Antibody Fv variants against a bacterial methylmalonyl-CoA epimerase

Target, bacterial methylmalonyl-CoA epimerase: MKLDHVGIAVTSIEQSRRFYESGLGLPAAPHTEEVAGEKVRVLKLECADPTHIELIESASPDSAIAKFIEKRGPGLHHLCYQTGDIVADIARLKSQGFTPLWDAPRPGADGCLVMFFHPKETFGVLTELAQKSR

Starting Fv, with each chain numbered sequentially: VH: QVQLVQSGAEVKKPGASVKVSCKASGYTYTNYYINWMRQAPGQGLEWMGWIRAKDLETTYADKFQGRVTFTLDTSISTAYMELSRLRSDDTAVYYCARSYEVDPVPRYWGQGTLVTVSS VL: DVVMTQSPLSLPVTLGQPASISCRSSQSLLDKLGLNQLHWYLQKPGQSPQLLIYLVKYFASGVPDRFSGSGSGTDFTLKISRVEAEDVGVYYCMQALQGPYTFGQGTKLEIK

Predicted structure:
Amino acid sequence: MKLDHVGIAVTSIEQSRRFYESGLGLPAAPHTEEVAGEKVRVLKLECADPTHIELIESASPDSAIAKFIEKRGPGLHHLCYQTGDIVADIARLKSQGFTPLWDAPRPGADGCLVMFFHPKETFGVLTELAQKSR
Amino acid sequence: QVQLVQSGAEVKKPGASVKVSCKASGYTYTNYYINWMRQAPGQGLEWMGWIRAKDLETTYADKFQGRVTFTLDTSISTAYMELSRLRSDDTAVYYCARSYEVDPVPRYWGQGTLVTVSS
Amino acid sequence: DVVMTQSPLSLPVTLGQPASISCRSSQSLLDKLGLNQLHWYLQKPGQSPQLLIYLVKYFASGVPDRFSGSGSGTDFTLKISRVEAEDVGVYYCMQALQGPYTFGQGTKLEIK
């Protein structure tokens, strides 16, 4: 698997761009993407292909990101790995005792099929698998 | 990688029954389905149904309801399909295939079992 | 039952040229999660069917980059950008939205 992105919970994408885009020089995507099912907005910043930084802000007070920031402050939220076959990888991880968050993979950002694994079983790191469409 | 090995070819007379076995080898998952399909000579694929490993619940396509029975012996990782009251138009290659619970479409297929029904 | 209709049923292609296979369902294949339950299989000569594409556009391991899938609702397409000799076989679409699962008639791809 390859590292797809590091997800970072922020209170404001626009404020955080001052450090990541202007400070570190990471090129930002032309616009934010709204992920309605998660009630968040995301901005992709390029690092080294294929890996990117994903800045995530809440679009609603009841989003998981809003709750994360309330409890822990802004910061590292999750790691995402690219998979070539998400269904096979989920099945293998389940057989090894790792519990996926959902019964089936769901649509995510950037046209991906995604699954999360709870940090309780991943040694404290919320972990995402993503399979790109073709 | 999961491999499914099916029993050998069979020749049956009309009115008889046939029982095809399908044994999984290699890595075994606990939450899966075994699907059964058939393919008449020179024809397309036809789904017959599936059995769920966790509770042995079966689903049969209406066309086969009342003539087909799926069973699964989880202790030896072997599924069985029994088709009764055979007709000449039941002549086909019969396939088993395993699917994952998280995406229950046929994924890993056995090599197929030719069943010939002739007088 | 959901009827799956493929076009064309026979597809002779010159090596290195593109190929396109259409699949149409008698009703929408969109599920409650916003995913279309449409899958593609390849049966190479003398072999069992193998899963090629699941959920329209996601690929099983080992499928070459020249393959792509698209569509939604009732109309779906599999494309090969440059056909190679190993692509010969019968392509089936299958719906898994509701039982019984149903296959298209098959599209036989051959090198002319």
């Amino acid at each position: 698997m390859k590292l797809d992105h590091v997800g970072i919970a922020v209170t404001s994408i626009e404020q955080s761009r001052r450090f990541y885009e202007s400070g570190l020089g990471l090129p930002a995507a032309p616009h934010t993407e709204e992920v309605a099912g998660e009630k968040v907005r995301v901005l992709k910043l390029e690092c080294a292909d294929p890996t990117h930084i994903e800045l995530i802000e809440s679009a609603s007070p009841d989003s998981a990101i809003a709750k994360f920031i309330e409890k822990r402050g802004p910061g590292l939220h999750h790691l995402c790995y690219q998979t070539g076959d998400i269904v096979a990888d989920i099945a293998r991880l389940k057989s090894q005792g790792f519990t996926p968050l959902w019964d089936a993979p769901r649509p995510g950002a950037d046209g991906c099929l995604v699954m999360f694994f709870h940090p309780k079983e991943t040694f404290g790191v919320l972990t995402e698998l993503a399979q790109k469409s073709r | 990688q999961v491999q499914l090995v099916q029993s050998g070819a069979e020749v049956k007379k009309p009115g008889a029954s046939v029982k095809v076995s399908c044994k999984a080898s290699g890595y075994t998952y606990t939450n899966y389905y075994i699907n059964w399909m058939r393919q008449a000579p020179g024809q397309g694929l036809e789904w017959m149904g599936w059995i769920r490993a966790k509770d042995l619940e079966t689903t049969y396509a209406d066309k086969f309801q009342g003539r087909v029975t799926f069973t699964l012996d989880t202790s030896i990782s072997t599924a069985y399909m029994e088709l009764s009251r055979l007709r000449s138009d039941d002549t086909a290659v019969y396939y088993c295939a395993r699917s994952y619970e998280v995406d229950p479409v046929p994924r890993y297929w056995g090599q197929g079992t030719l069943v010939t029904v002739s007088s | 039952d959901v009827v799956m209709t493929q076009s064309p049923l026979s597809l002779p292609v010159t090596l290195g040229q593109p190929a396109s296979i259409s699949c149409r369902s008698s009703q929408s294949l969109l599920d409650k999660l916003g995913l279309n339950q449409l899958h593609w299989y390849l049966q190479k000569p003398g072999q069992s069917p193998q899963l090629l594409i699941y959920l329209v556009k996601y690929f099983a391991s080992g499928v070459p980059d020249r393959f792509s899938g698209s569509g939604s609702g009732t109309d779906f397409t599999l494309k090969i950008s440059r056909v190679e000799a190993e692509d010969v076989g019968v392509y089936y679409c299958m719906q898994a939205l509701q039982g019984p699962y149903t296959f298209g008639q098959g599209t036989k791809l051959e090198i002319k």

Every gain, loss and neutral effect below, like every structure, is a computational estimate rather than a measurement.

Step 1. The edits are light-chain p.Lys57Ser and p.Ala60Pro, both in CDR-L2. Lys57 rests against target Ser133 and shares a backbone hydrogen bond with target Arg134, while Ala60 grazes target Asp85. Honestly, the double mutant looks like an improvement in the prediction, and it becomes the current lead. Ser57 keeps the backbone bond and hydrogen-bonds to Ser133, and Pro60 still only grazes Asp85. A smaller side chain at 57 or a stiffer loop at 60 could help, but their effects cannot be separated.

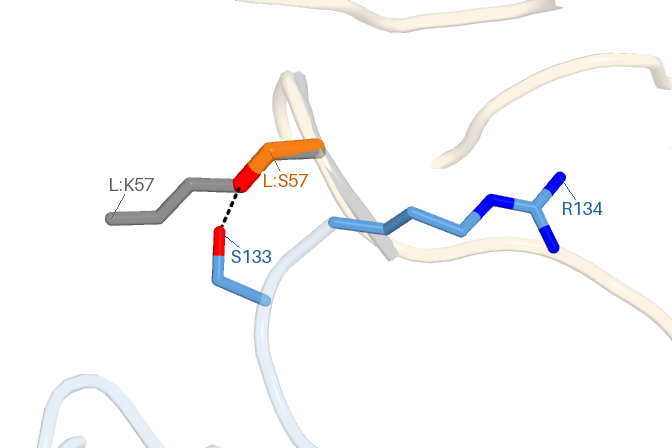
Light-chain p.Lys57Ser beside target Ser133 and Arg134, with the old side chain in gray, the new one in orange and target residues in blue. The close-ups each come from a single predicted structure, whose polar contacts are dashed; only those that persist from model to model count as bonds in the text.

Step 2. Heavy-chain p.Tyr100His changes a CDR-H3 tyrosine that lies against Val87, Ala88 and Ala91 on a target helix. The edit is likely a setback for modelled binding, so Tyr100 stays. Histidine touches the same three residues, and heavy-chain Tyr29 picks up contact with target Ala91. The smaller, more polar ring probably covers this nonpolar patch less well.

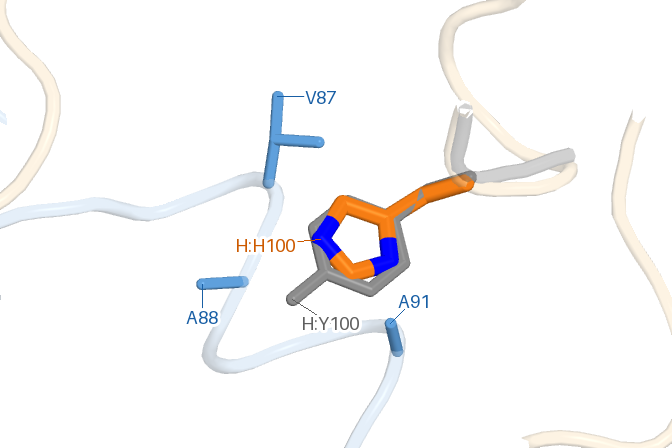
Heavy-chain p.Tyr100His with target Val87, Ala88 and Ala91.

Step 3. Heavy-chain p.Leu56Gly removes a CDR-H2 side chain that has no lasting contact with the target. In this binder, the edit does not appreciably alter predicted binding, and it is not kept. Glycine makes no consistent contact either, which suggests that the position contributes little to the interface.

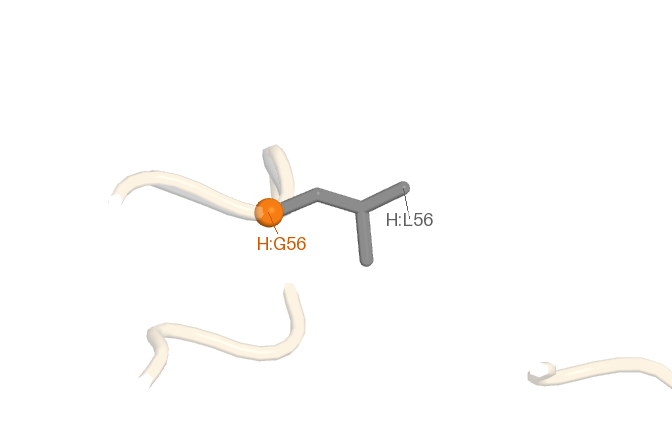
Heavy-chain p.Leu56Gly, with no target residue near enough to draw.

Step 4. Light-chain p.Phe59Lys replaces a CDR-L2 residue that leans on target Arg134 and hydrogen-bonds through its backbone to target Gln131. The short version for this edit: likely much worse binding, as computed. The current lead stands. The variant cannot be placed reliably on the target, so its contacts are unknown. An aromatic ring is a good neighbor for arginine, whereas lysine may bring two positive charges together.

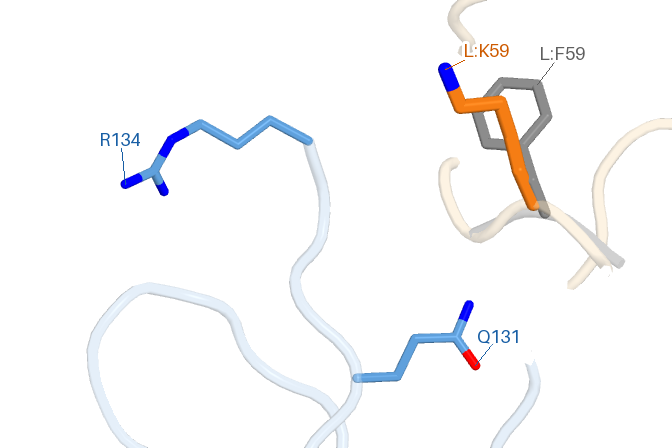
Light-chain p.Phe59Lys with target Gln131 and Arg134.

Step 5. Light-chain p.Ser61Thr adds a methyl group to a CDR-L2 serine that just brushes target loop residues Gly84 and Asp85. Honestly, the mutant looks like a wash in the prediction, and it is set aside. Threonine brushes the same pair, apparently reaching nothing that serine cannot.

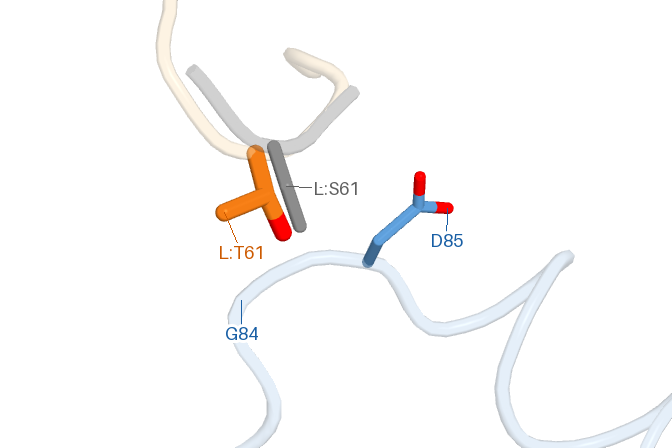
Light-chain p.Ser61Thr with target Gly84 and Asp85.

Step 6. Light-chain p.Ser61Arg changes the same serine at the edge of target Gly84 and Asp85. The edit is likely an improvement in modelled binding, and it joins the current lead. Arg61 lies against both residues and forms a salt bridge with Asp89 on the target helix, while light-chain Gly69 gains a backbone hydrogen bond with target Arg134. Arginine's length and positive charge probably engage an acidic patch that serine and threonine leave largely unused.

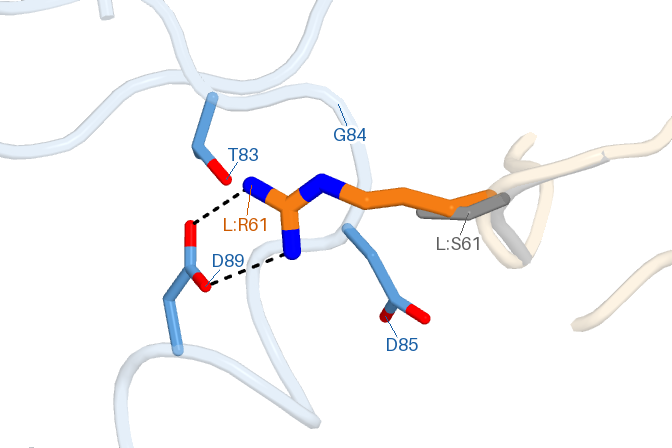
Light-chain p.Ser61Arg with target Thr83, Gly84, Asp85 and Asp89.

Step 7. Heavy-chain p.Arg107His replaces a CDR-H3 arginine that forms a salt bridge with target Asp85 and rests on target Val87. In this binder, the edit sharply reduces predicted binding and is dropped. Histidine loses the salt bridge and scarcely reaches Val87. Heavy-chain Val102 also comes away from Val87, and light-chain Arg61 from target Gly84. A short, mostly neutral side chain seems unable to hold this part of the interface together.

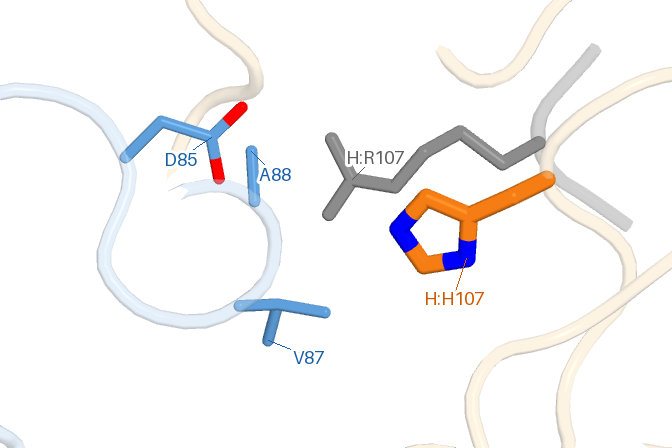
Heavy-chain p.Arg107His with target Asp85, Val87 and Ala88.

Step 8. Light-chain p.Tyr58Lys changes a CDR-L2 tyrosine that hydrogen-bonds to the backbone of target Gly111 and nestles against target Cys112, Leu113, Gln131, Lys132 and Ser133. The short version: far worse binding is expected, so Tyr58 stays. No dependable binding geometry emerges for the variant. Presumably a flexible, charged chain cannot replace a broad ring lying across the target's strands, or the hydroxyl at its tip.

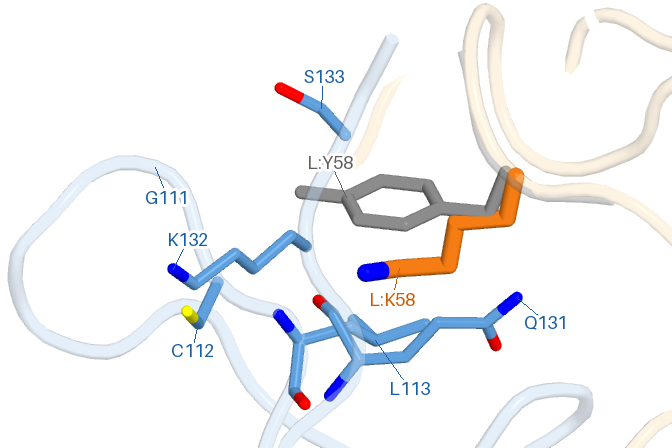
Light-chain p.Tyr58Lys, overlaid on the earlier design's pose, with target Gly111, Cys112, Leu113, Gln131, Lys132 and Ser133.

Step 9. Heavy-chain p.Arg107Lys returns to the arginine that pairs with target Asp85 and touches target Val87. The edit is likely a large setback for computed binding, and the current lead is unchanged. Lysine keeps the salt bridge but loses Val87, as does heavy-chain Val102. Light-chain Tyr54 also loses its hydrogen bonds to target Asp85 and the Ile86 backbone. Charge alone appears insufficient, and arginine's reach and flat guanidinium group may help position its neighbors.

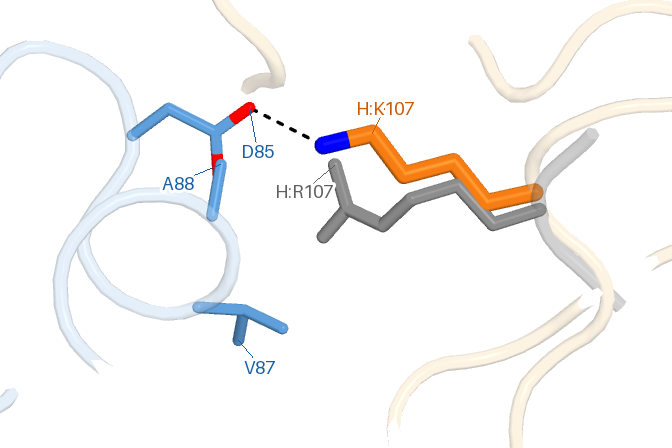
Heavy-chain p.Arg107Lys with target Asp85, Val87 and Ala88.

Step 10. Heavy-chain p.Tyr29Gln, in CDR-H1, comes with light-chain p.Ser57Glu. In the current lead, Tyr29 touches target Arg92 and Ser95, and Ser57 shows only its backbone bond with target Arg134. Honestly, the double mutant looks like a wash as modelled, and neither edit is kept. Gln29 retains only Ser95, while Glu57 keeps the backbone bond and rests on target Ser133. Light-chain Leu33 gains contact with target Arg106, and light-chain Gly69 loses its bond to Arg134. Both positions seem tolerant, although opposing effects could cancel.

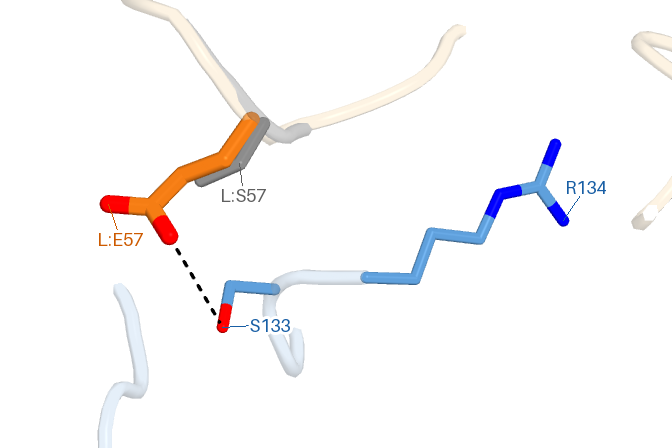
Light-chain p.Ser57Glu with target Ser133 and Arg134.

Step 11. Heavy-chain p.Val102Leu, in CDR-H3, comes with light-chain p.Tyr54Gln, in the framework. Val102 sits against target Val87 and Ile90. Tyr54 also touches Val87 and hydrogen-bonds to target Asp85, Gln131 and the Ile86 backbone. In this binder, the pair greatly reduces predicted binding and is dropped. Leu102 keeps only Ile90, Gln54 merely skims Val87, and light-chain Arg61 loses target Gly84. The loss of tyrosine's hydrogen bonds is a plausible cause, but the bulkier leucine may share the blame.

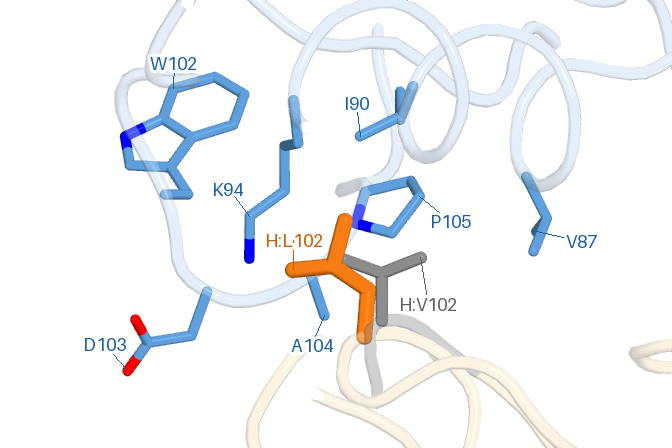
Heavy-chain p.Val102Leu with target Val87, Ile90, Lys94 and Trp102 through Pro105.

Step 12. Heavy-chain p.Asp103Pro, in CDR-H3, comes with light-chain p.Gly34Ala, in CDR-L1. The aspartate lies against target Val87, and the glycine grazes target Pro107. The short version for the pair: likely no change in predicted binding, and neither is kept. Both new residues repeat the old contacts. Heavy-chain Val102 trades target Val87 and Ile90 for target Ala104, heavy-chain Arg107 leaves Val87, and the backbone of light-chain Phe67 gains a hydrogen bond to target Arg134. These shifts may roughly balance.

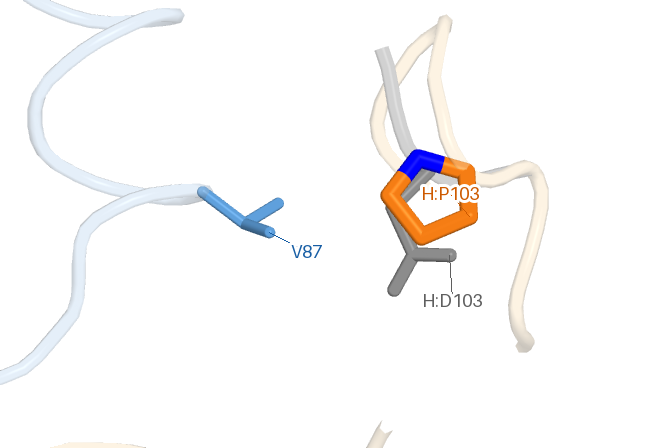
Heavy-chain p.Asp103Pro with target Val87.

Step 13. The edits are heavy-chain p.Arg107Asp and light-chain p.Arg61Ser. Arg107 pairs with target Asp85 and touches target Val87, while Arg61 pairs with target Asp89 and lies along target Gly84 and Asp85. Honestly, the double mutant looks like a long step backward in the prediction, so both arginines stay. It has no trustworthy placement on the target. Removing two salt bridges and putting a negative charge near Asp85 could explain this, though each edit's share is unknown.

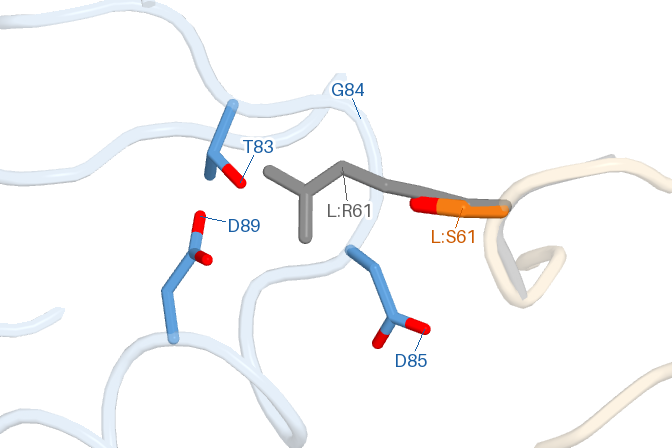
Light-chain p.Arg61Ser with target Thr83, Gly84, Asp85 and Asp89.

Step 14. Light-chain p.Leu55Trp enlarges a CDR-L2 residue that only lightly touches target Leu113 in the current lead. The edit is likely a wash for computed binding and is not carried forward. Tryptophan spreads over target Val87, Pro105 and Leu113. Light-chain Tyr54 adds contacts with target Ile86 and the Val87 backbone, and light-chain Phe67 bonds to target Arg134. However, heavy-chain Val102 loses target Ile90 and light-chain Tyr58 loses target Cys112, so the large ring may gain ground at its neighbors' expense.

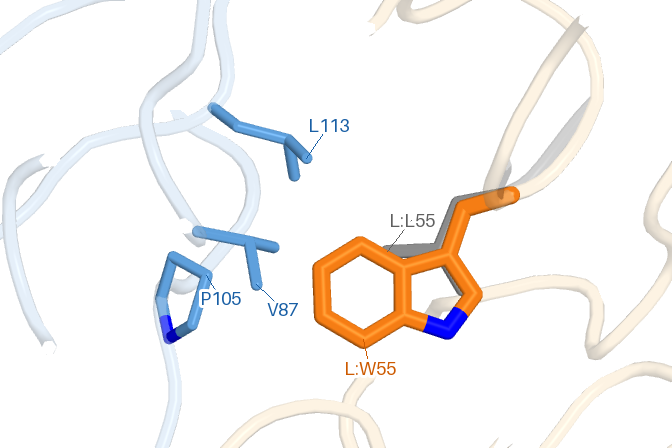
Light-chain p.Leu55Trp with target Val87, Pro105 and Leu113.

Step 15. Heavy-chain p.Tyr29Phe comes with light-chain p.Arg61Ser. Tyr29 touches target Arg92 and Ser95, and Arg61 covers target Gly84 and Asp85 while pairing with target Asp89. In this binder, the pair reduces predicted binding, and the current lead stands. Phe29 rests on target Ala91 and Arg92, and Ser61 makes only a backbone hydrogen bond to Asp85. Light-chain Tyr54 and Gly69 lose their bonds to the backbones of target Ile86 and Arg134, respectively. Given step 6, the missing salt bridge probably contributes, but the effect of Phe29 is not isolated.

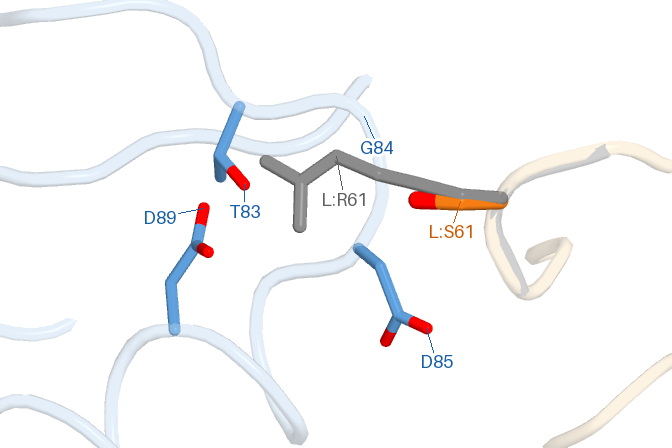
Light-chain p.Arg61Ser beside target Thr83, Gly84, Asp85 and Asp89.

Step 16. Heavy-chain p.Asp103Leu changes the CDR-H3 aspartate that lies against target Val87. The short version for this edit: likely better binding, as modelled, and it joins the current lead. Leucine touches the same valine, while heavy-chain Arg107 gives up its contact there. Light-chain Tyr54 gains a hydrogen bond to the Val87 backbone, and light-chain Phe67 gains one to target Arg134. A nonpolar side chain probably suits valine better than a carboxylate does. Proline brings no gain as part of step 12, so leucine's size or backbone freedom may matter too.

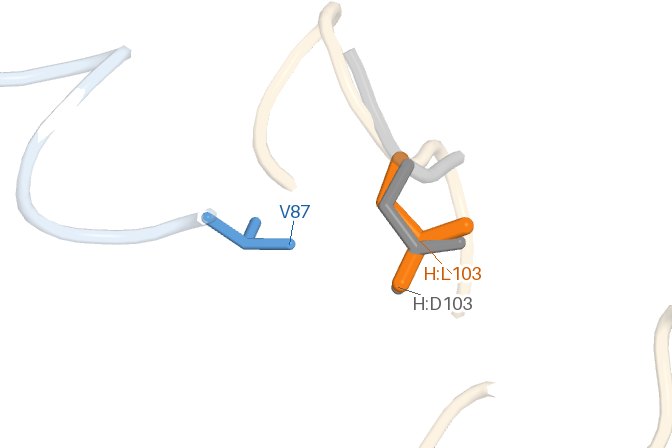
Heavy-chain p.Asp103Leu with target Val87.

The best design overall carries light-chain p.Lys57Ser, p.Ala60Pro and p.Ser61Arg together with heavy-chain p.Asp103Leu. Its predicted binding is far better than that of the starting Fv, and its interface is modelled with moderate confidence.

Final Fv: VH: QVQLVQSGAEVKKPGASVKVSCKASGYTYTNYYINWMRQAPGQGLEWMGWIRAKDLETTYADKFQGRVTFTLDTSISTAYMELSRLRSDDTAVYYCARSYEVLPVPRYWGQGTLVTVSS VL: DVVMTQSPLSLPVTLGQPASISCRSSQSLLDKLGLNQLHWYLQKPGQSPQLLIYLVSYFPRGVPDRFSGSGSGTDFTLKISRVEAEDVGVYYCMQALQGPYTFGQGTKLEIK

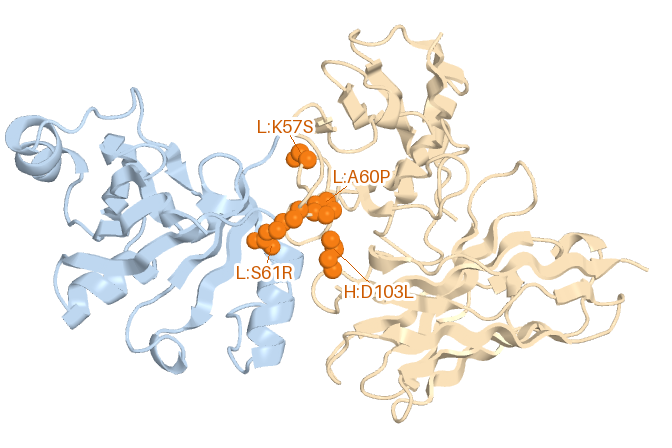
The whole final complex, with the target in pale blue, the binder in pale orange and the side chains that differ from the start as orange spheres.

Against this target, the predictions favor nonpolar cover for the helix bearing Val87, Ala88, Ile90 and Ala91, supplied by heavy-chain Tyr100, Val102 and Leu103. Beside it, they favor two arginines, with heavy-chain Arg107 reaching target Asp85 and light-chain Arg61 reaching target Asp89. Heavy-chain Glu101 pairs with target Lys94, and light-chain Leu35 covers target Pro107 and Leu113, though neither is varied here.

The predictions also favor keeping the light-chain aromatics: Tyr58 across the target's strands, Phe59 against target Arg134 and probably Tyr54, which is changed only in a pair. Light-chain Ser57 and Pro60 are favored together, and several light-chain backbone groups hold Arg134. The changes to avoid are lysine at light-chain 58 or 59, histidine at heavy-chain 100 and shorter substitutes for either arginine, including even lysine at heavy-chain 107. Added bulk at light-chain 55 brings new contacts but no predicted benefit.